# Residue-level substitutions in a minibinder against a Desulfobacteraceae response regulator

The target is a response regulator from an unclassified member of the Desulfobacteraceae.

Target sequence: MKKIKVMLVDDEEEFVTTLSERIKMRNFSSSVAFNGEQALQIVNDQVPDIMILDLKMPGIDGMEVLRRVKKAYPKVQVIILTGHGSEKDKKEALSLGAFGYLQKPVQIDELIRHIVKAHGAVADDT

Starting minibinder: SKEMLLKIVEAFKEVLKKYPKLEHIIELYSPNDPPETLRKIIMKVYNLMSEKQRKELIKKIKEI

All structures and all effects on binding described here come from a structure prediction model, not from laboratory measurement.

## Helix 2, helix 3 and the edge of helix 1

The first mutant, L28F, replaces Leu28 in helix 2 of the binder with phenylalanine. It scores far below the current lead, which is the starting design, and is not adopted. Leu28 packs against the target's Phe15, Thr18 and Leu19. With phenylalanine the model no longer settles on a confident placement, so no replacement contacts can be read. The likely reason is size: an aromatic ring is bulkier than leucine in a spot that leucine already fills.

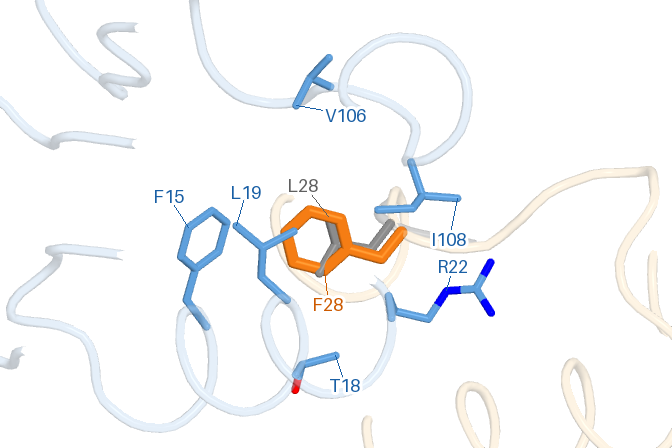
Close-up of L28F with target residues Phe15, Thr18, Leu19 and Arg22 among those drawn; old side chain gray, new one orange, target blue. These views use one predicted model apiece and draw its polar contacts as dashes; the text goes by what most predictions agree on, which may be fewer bonds.

K44N/L48F changes Lys44 in helix 3 to asparagine and Leu48, in the loop that follows, to phenylalanine. Computed binding goes down sharply, and the lead stands. Lys44 hydrogen-bonds to the target's Thr18 and forms a salt bridge with Glu21; Asn44 only grazes Glu21. Phe48 still packs on Glu14, as Leu48 does. Losing a positive charge opposite Glu21 probably hurts, but the pair does not separate the two substitutions.

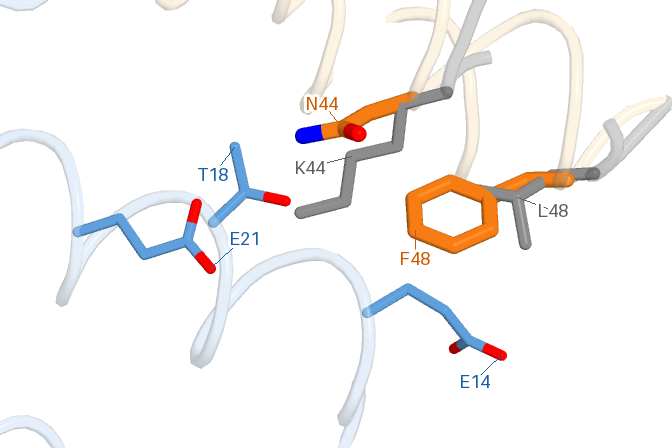
Close-up of K44N/L48F with target residues Glu14, Thr18 and Glu21.

K13F puts phenylalanine in place of Lys13 in helix 1. Predicted affinity is much lower, so Lys13 is kept. The lysine makes only slight contact with the target's Gln107, and Phe13 makes no lasting contact at all. Elsewhere, the binder's Tyr29 loses its packing on Thr18 and Arg22 while Ser30 gains a hydrogen bond to Asp109. These modest shifts do not clearly account for so large a drop.

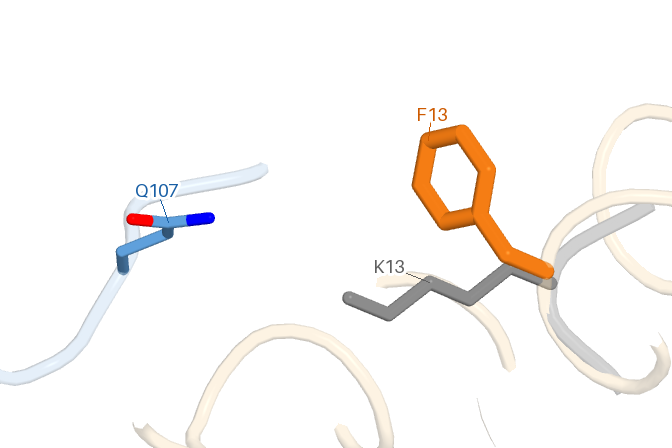
Close-up of K13F with target residue Gln107.

T37V/L48A exchanges Thr37 in helix 3 for valine and Leu48 for alanine. The mutant scores level with the current lead and is not carried forward. Val37 brushes the target's Arg22 and Met25 much as Thr37 does, whereas Ala48 gives up the packing on Glu14. Leucine's nonpolar side chain probably gains little beside a charged glutamate, although the paired change could hide small opposing effects.

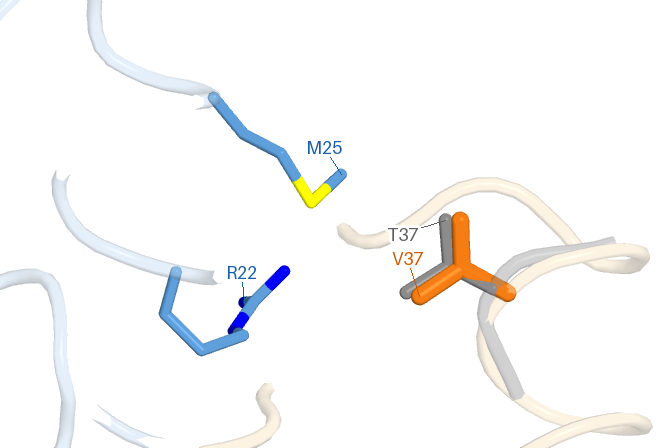
Close-up of T37V with target residues Arg22 and Met25.

L28H returns to Leu28 in helix 2, this time with histidine. The substitution is computed to be strongly unfavorable, and leucine stays. The packing on the target's Phe15, Thr18 and Leu19 is again at stake, and again no reliable pose emerges. Histidine is more polar than leucine, which probably suits these largely nonpolar surroundings poorly.

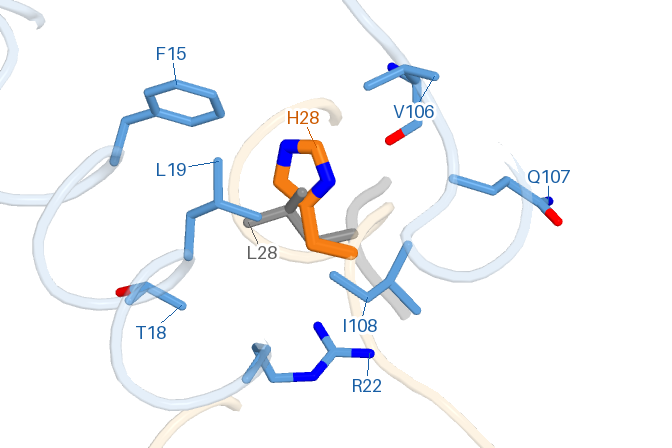
Close-up of L28H with target residues Phe15, Thr18, Leu19 and Arg22 among those drawn.

## The loop after helix 2, and the helix that leads to it

D33Y swaps Asp33, in the loop after helix 2, for tyrosine. The predicted effect is strongly negative, and the lead is unchanged. Asp33 forms a salt bridge with the target's Arg22. Tyrosine has no negative charge with which to replace it, a plausible cause of the loss, and the model gives no trustworthy placement for the mutant.

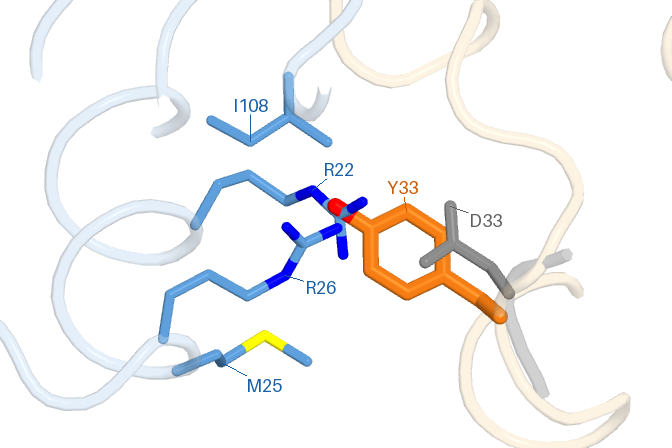
Close-up of D33Y, laid onto the earlier design's pose, with target residues Arg22, Met25, Arg26 and Ile108.

V15A trims Val15 in helix 1 to alanine. Computed binding is essentially unchanged, and valine is retained. Neither side chain has a steady contact with the target, so a small nonpolar trim here would be expected to matter little to the interface.

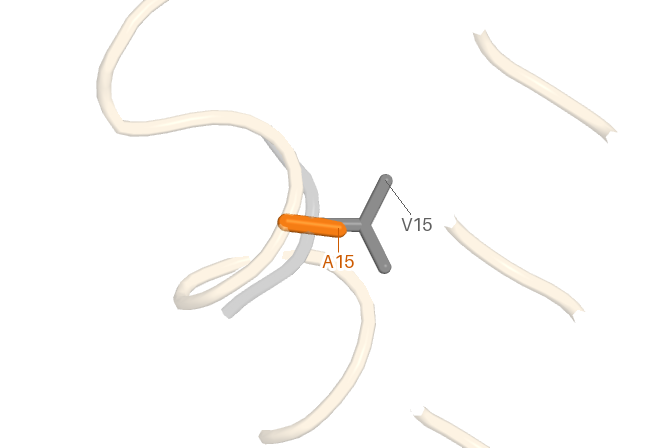
Close-up of V15A; no target residue is close enough to be drawn.

Y29Q/D33L changes two loop residues, Tyr29 to glutamine and Asp33 to leucine. The mutant scores far below the current lead and is dropped. Tyr29 packs on the target's Thr18 and Arg22, and Asp33 pairs with Arg22. The double change removes both an aromatic ring and a negative charge from the Arg22 side of the interface, which may explain the fall, but the share of each is unknown. No confident pose is available to show what takes their place.

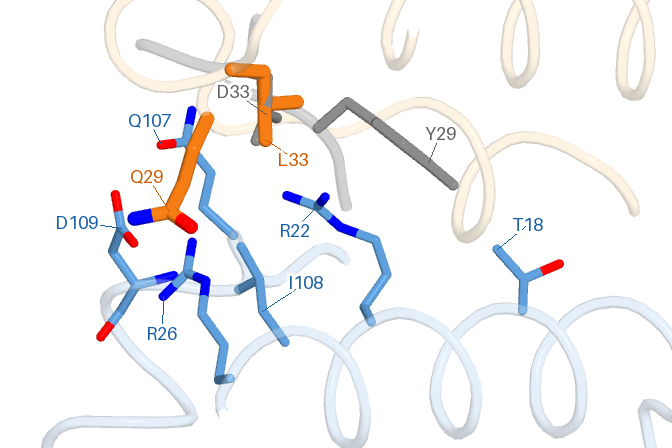
Close-up of Y29Q/D33L, laid onto the earlier design's pose, with target residues Thr18, Arg22, Arg26 and Gln107 among those drawn.

K21Y converts Lys21, in helix 2, to tyrosine. Predicted affinity is lower, and the lysine remains. On paper the contacts look richer: Lys21 scarcely reaches the target's Glu12, while Tyr21 packs on it and hydrogen-bonds to the backbone of Glu14. What disappears is a positive charge beside acidic residues, and that may outweigh the added contact. Tyr29 also loses its packing on Thr18 and Arg22, as Ser30 gains a hydrogen bond to Asp109.

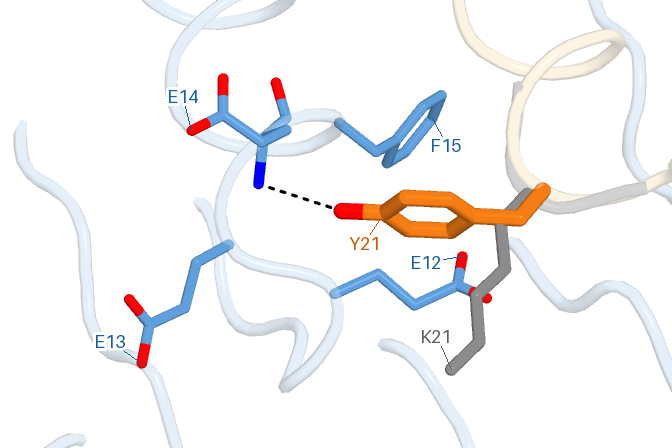
Close-up of K21Y with target residues Glu12, Glu13, Glu14 and Phe15.

## The loop after helix 3, and the helix 2 face

L48N places asparagine at Leu48, in the loop after helix 3. It scores about the same as the current lead, which is kept. Packing on the target's Glu14 shrinks to a light touch. Lys44 now packs on Thr18 and Ser30 hydrogen-bonds to Asp109, while Tyr29 lets go of Thr18 and Arg22. The gains may offset the losses; in any case, this shift of Tyr29 need not come with weaker predicted binding.

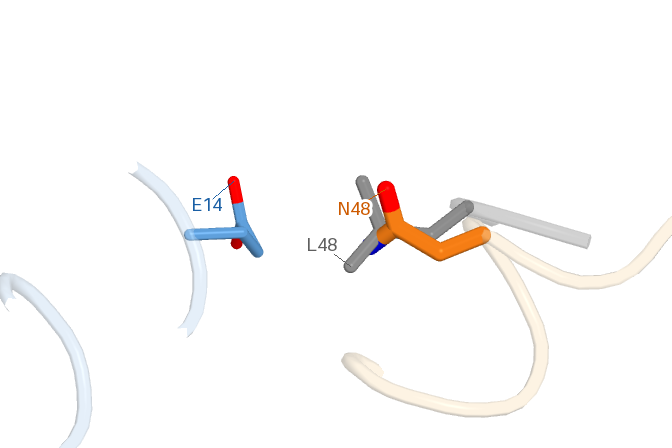
Close-up of L48N with target residue Glu14.

I25Q substitutes glutamine for Ile25 in helix 2. Computed binding drops steeply, and isoleucine stays. Ile25 packs on the target's Glu14, Phe15 and Thr18. Glutamine brings a polar amide to a place where a nonpolar side chain meets Phe15, the probable source of the penalty. The prediction offers no dependable pose for the mutant.

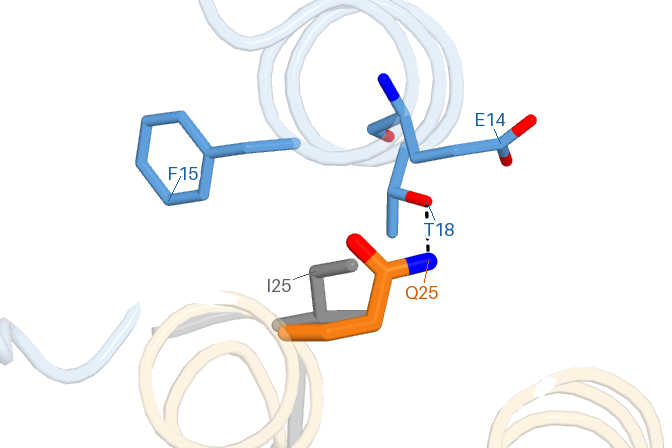
Close-up of I25Q with target residues Glu14, Phe15 and Thr18.

E27N replaces Glu27, also in helix 2, with asparagine. The predicted effect is neutral, and the substitution is not carried forward. Both side chains pack on the target's Pro105. Proline carries no charge to pair with glutamate, so losing the negative charge probably costs little.

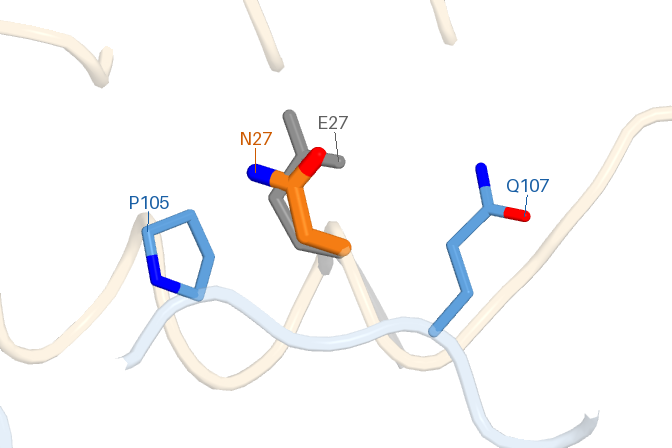
Close-up of E27N with target residues Pro105 and Gln107.

Y29W enlarges Tyr29, in the loop after helix 2, to tryptophan. The mutant scores below the current lead, so tyrosine is kept. In place of packing on the target's Thr18 and Arg22, Trp29 lightly touches Arg22, Gln107 and Ile108. Ser30 gains a hydrogen bond to Asp109, without rescuing the result. The larger ring system seems to fit less well.

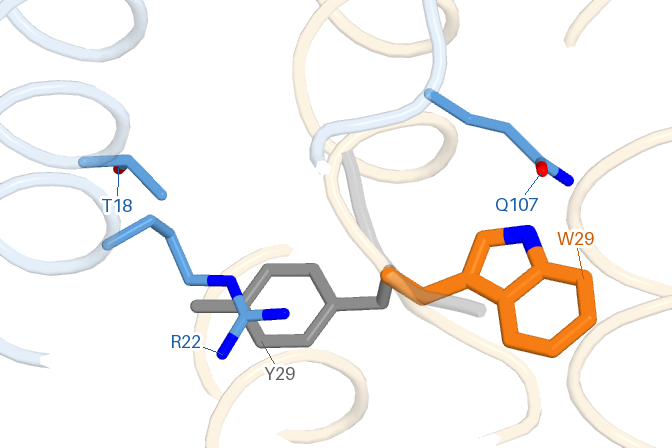
Close-up of Y29W with target residues Thr18, Arg22 and Gln107.

E27L/D33S combines leucine at Glu27 with serine at Asp33. Together they are computed to be strongly unfavorable, and neither is adopted. Glu27 packs on the target's Pro105, and Asp33 holds the salt bridge with Arg22. Serine cannot supply the lost charge, a likely contributor, but leucine's own effect stays unresolved, and the model commits to no pose.

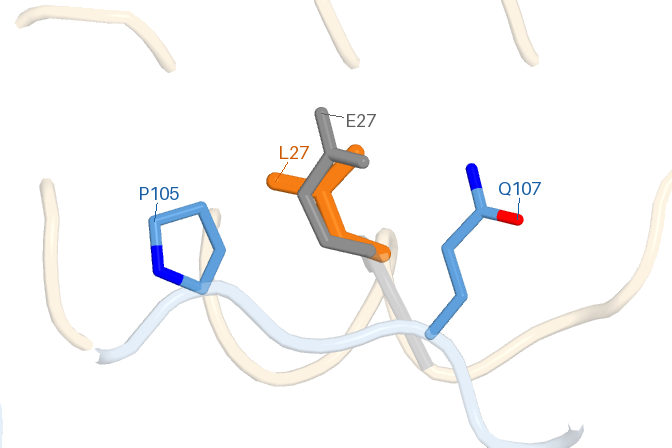
Close-up of E27L with target residues Pro105 and Gln107.

K21A/Y29F shortens Lys21 to alanine and turns Tyr29 into phenylalanine. Predicted affinity is much lower, and the lead holds. Lys21 has only slight contact with the target's Glu12; Tyr29 packs on Thr18 and Arg22. The mutant loses a positive charge and a hydroxyl, either of which could matter, and without a confident pose the contacts cannot divide the blame.

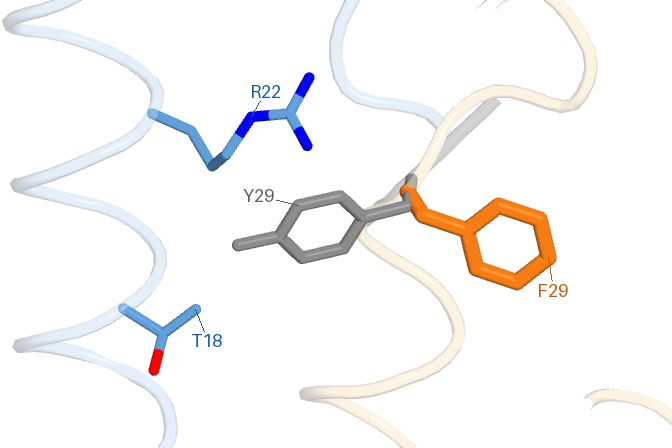
Close-up of Y29F with target residues Thr18 and Arg22.

## Helix 3 away from the target, and helix 2 with its preceding loop

R39M changes Arg39, in helix 3, to methionine. Computed binding goes up, and R39M becomes part of the current lead. Neither arginine nor methionine has a steady contact with the target, so the contacts do not explain the gain.

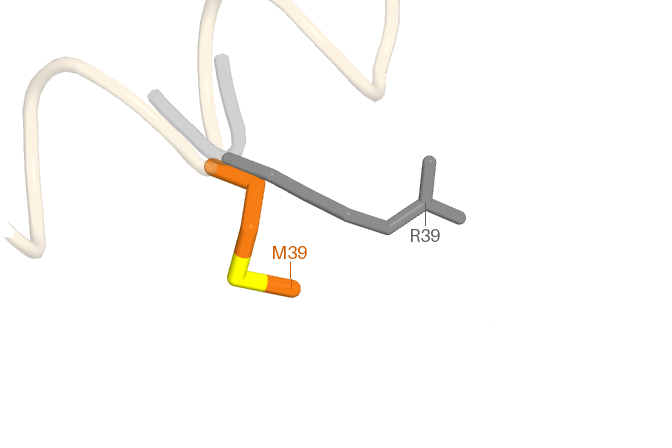
Close-up of R39M; no target residue is close enough to be drawn.

I25N, built on the lead that carries R39M, puts asparagine at Ile25 in helix 2. It scores far below that lead and is rejected. The packing on the target's Glu14, Phe15 and Thr18 is what isoleucine provides, and the mutant yields no settled pose. A short polar amide is probably a poor partner for Phe15.

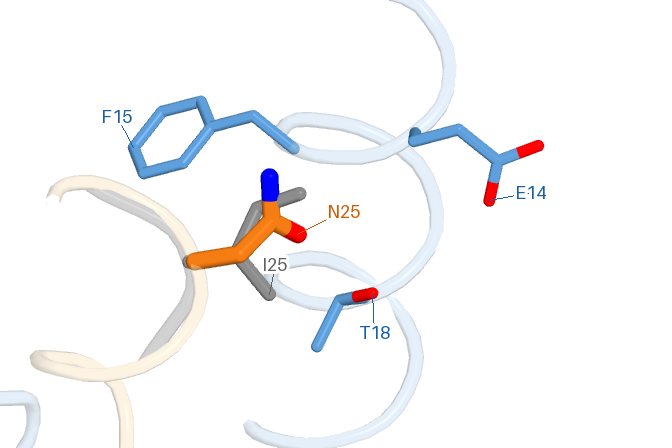
Close-up of I25N with target residues Glu14, Phe15 and Thr18.

K18P/E27M, also built on the R39M lead, introduces proline at Lys18, in the loop before helix 2, and methionine at Glu27. The mutant scores above the current lead, and both substitutions are carried forward. Position 18 has no steady target contact before or after, while Met27 packs on the target's Pro105, as Glu27 does. Tyr29 exchanges its packing on Thr18 and Arg22 for a hydrogen bond to Gln107, Ser30 hydrogen-bonds to Asp109, and Thr37 packs on Met25. Nonpolar methionine plausibly suits proline, but the pair does not reveal which substitution brings the gain.

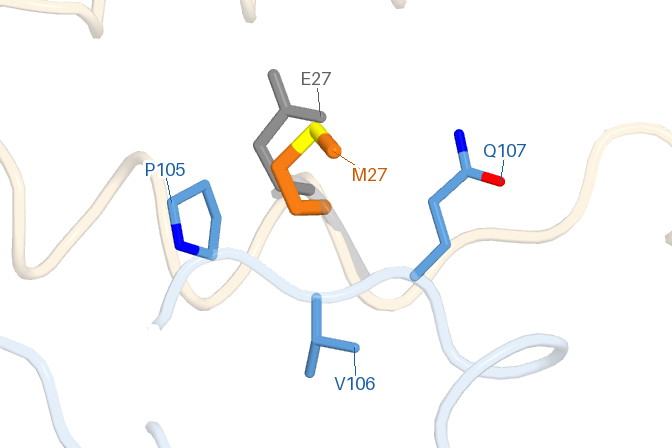
Close-up of E27M with target residues Pro105, Val106 and Gln107.

## The assembled interface

The best design overall carries K18P/E27M/R39M and is predicted to bind far better than the starting design, with a confidently modelled interface.

Final minibinder: SKEMLLKIVEAFKEVLKPYPKLEHIIMLYSPNDPPETLMKIIMKVYNLMSEKQRKELIKKIKEI

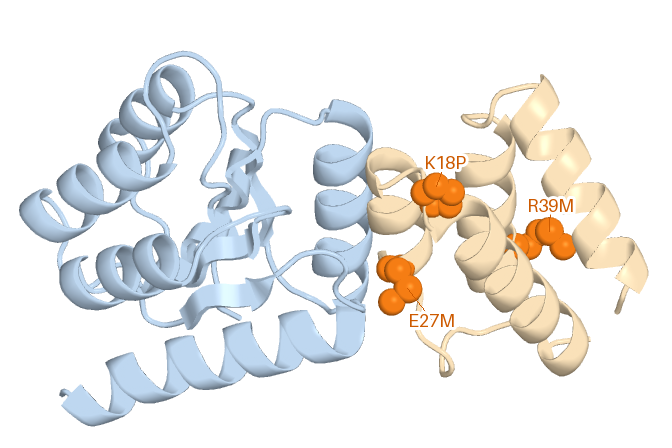
The whole final complex, target pale blue and binder pale orange, with the side chains that differ from the start as orange spheres.

## What this target wants from a binder

The predictions favor a nonpolar center in helix 2. Ile25 and Leu28 meet the target around Phe15 and Thr18, with Leu28 also reaching Leu19. Polar amides at 25, and phenylalanine or histidine at 28, are all predicted to be costly, so aliphatic side chains are the ones to keep.

Around that center, charge appears to matter. An acidic residue at 33 faces the target's Arg22, and every replacement tried there falls sharply, although only tyrosine is tested alone. A lysine at 44 suits Glu21 and Thr18; its one replacement came with L48F, so the evidence is suggestive. Lysine at 21 is favored near Glu12, where it forms a salt bridge in the final model, and tyrosine there is predicted to be worse despite more contacts.

Tyrosine is the best residue tried at 29. Tryptophan is predicted to be worse, while glutamine and phenylalanine were tried only alongside other changes. Position 27, against Pro105, tolerates asparagine and accepts methionine, whose separate benefit is unproven. Position 48 is permissive toward asparagine and, in a pair, alanine.

Residues without steady target contact deserve attention too: V15A is neutral and R39M is favorable, while K13F, at a position that barely meets the target, is strongly unfavorable. Contact counting alone would miss these effects. The things to avoid are polar groups in the helix 2 center, loss of the acid facing Arg22, and the assumption that more contacts mean stronger predicted binding.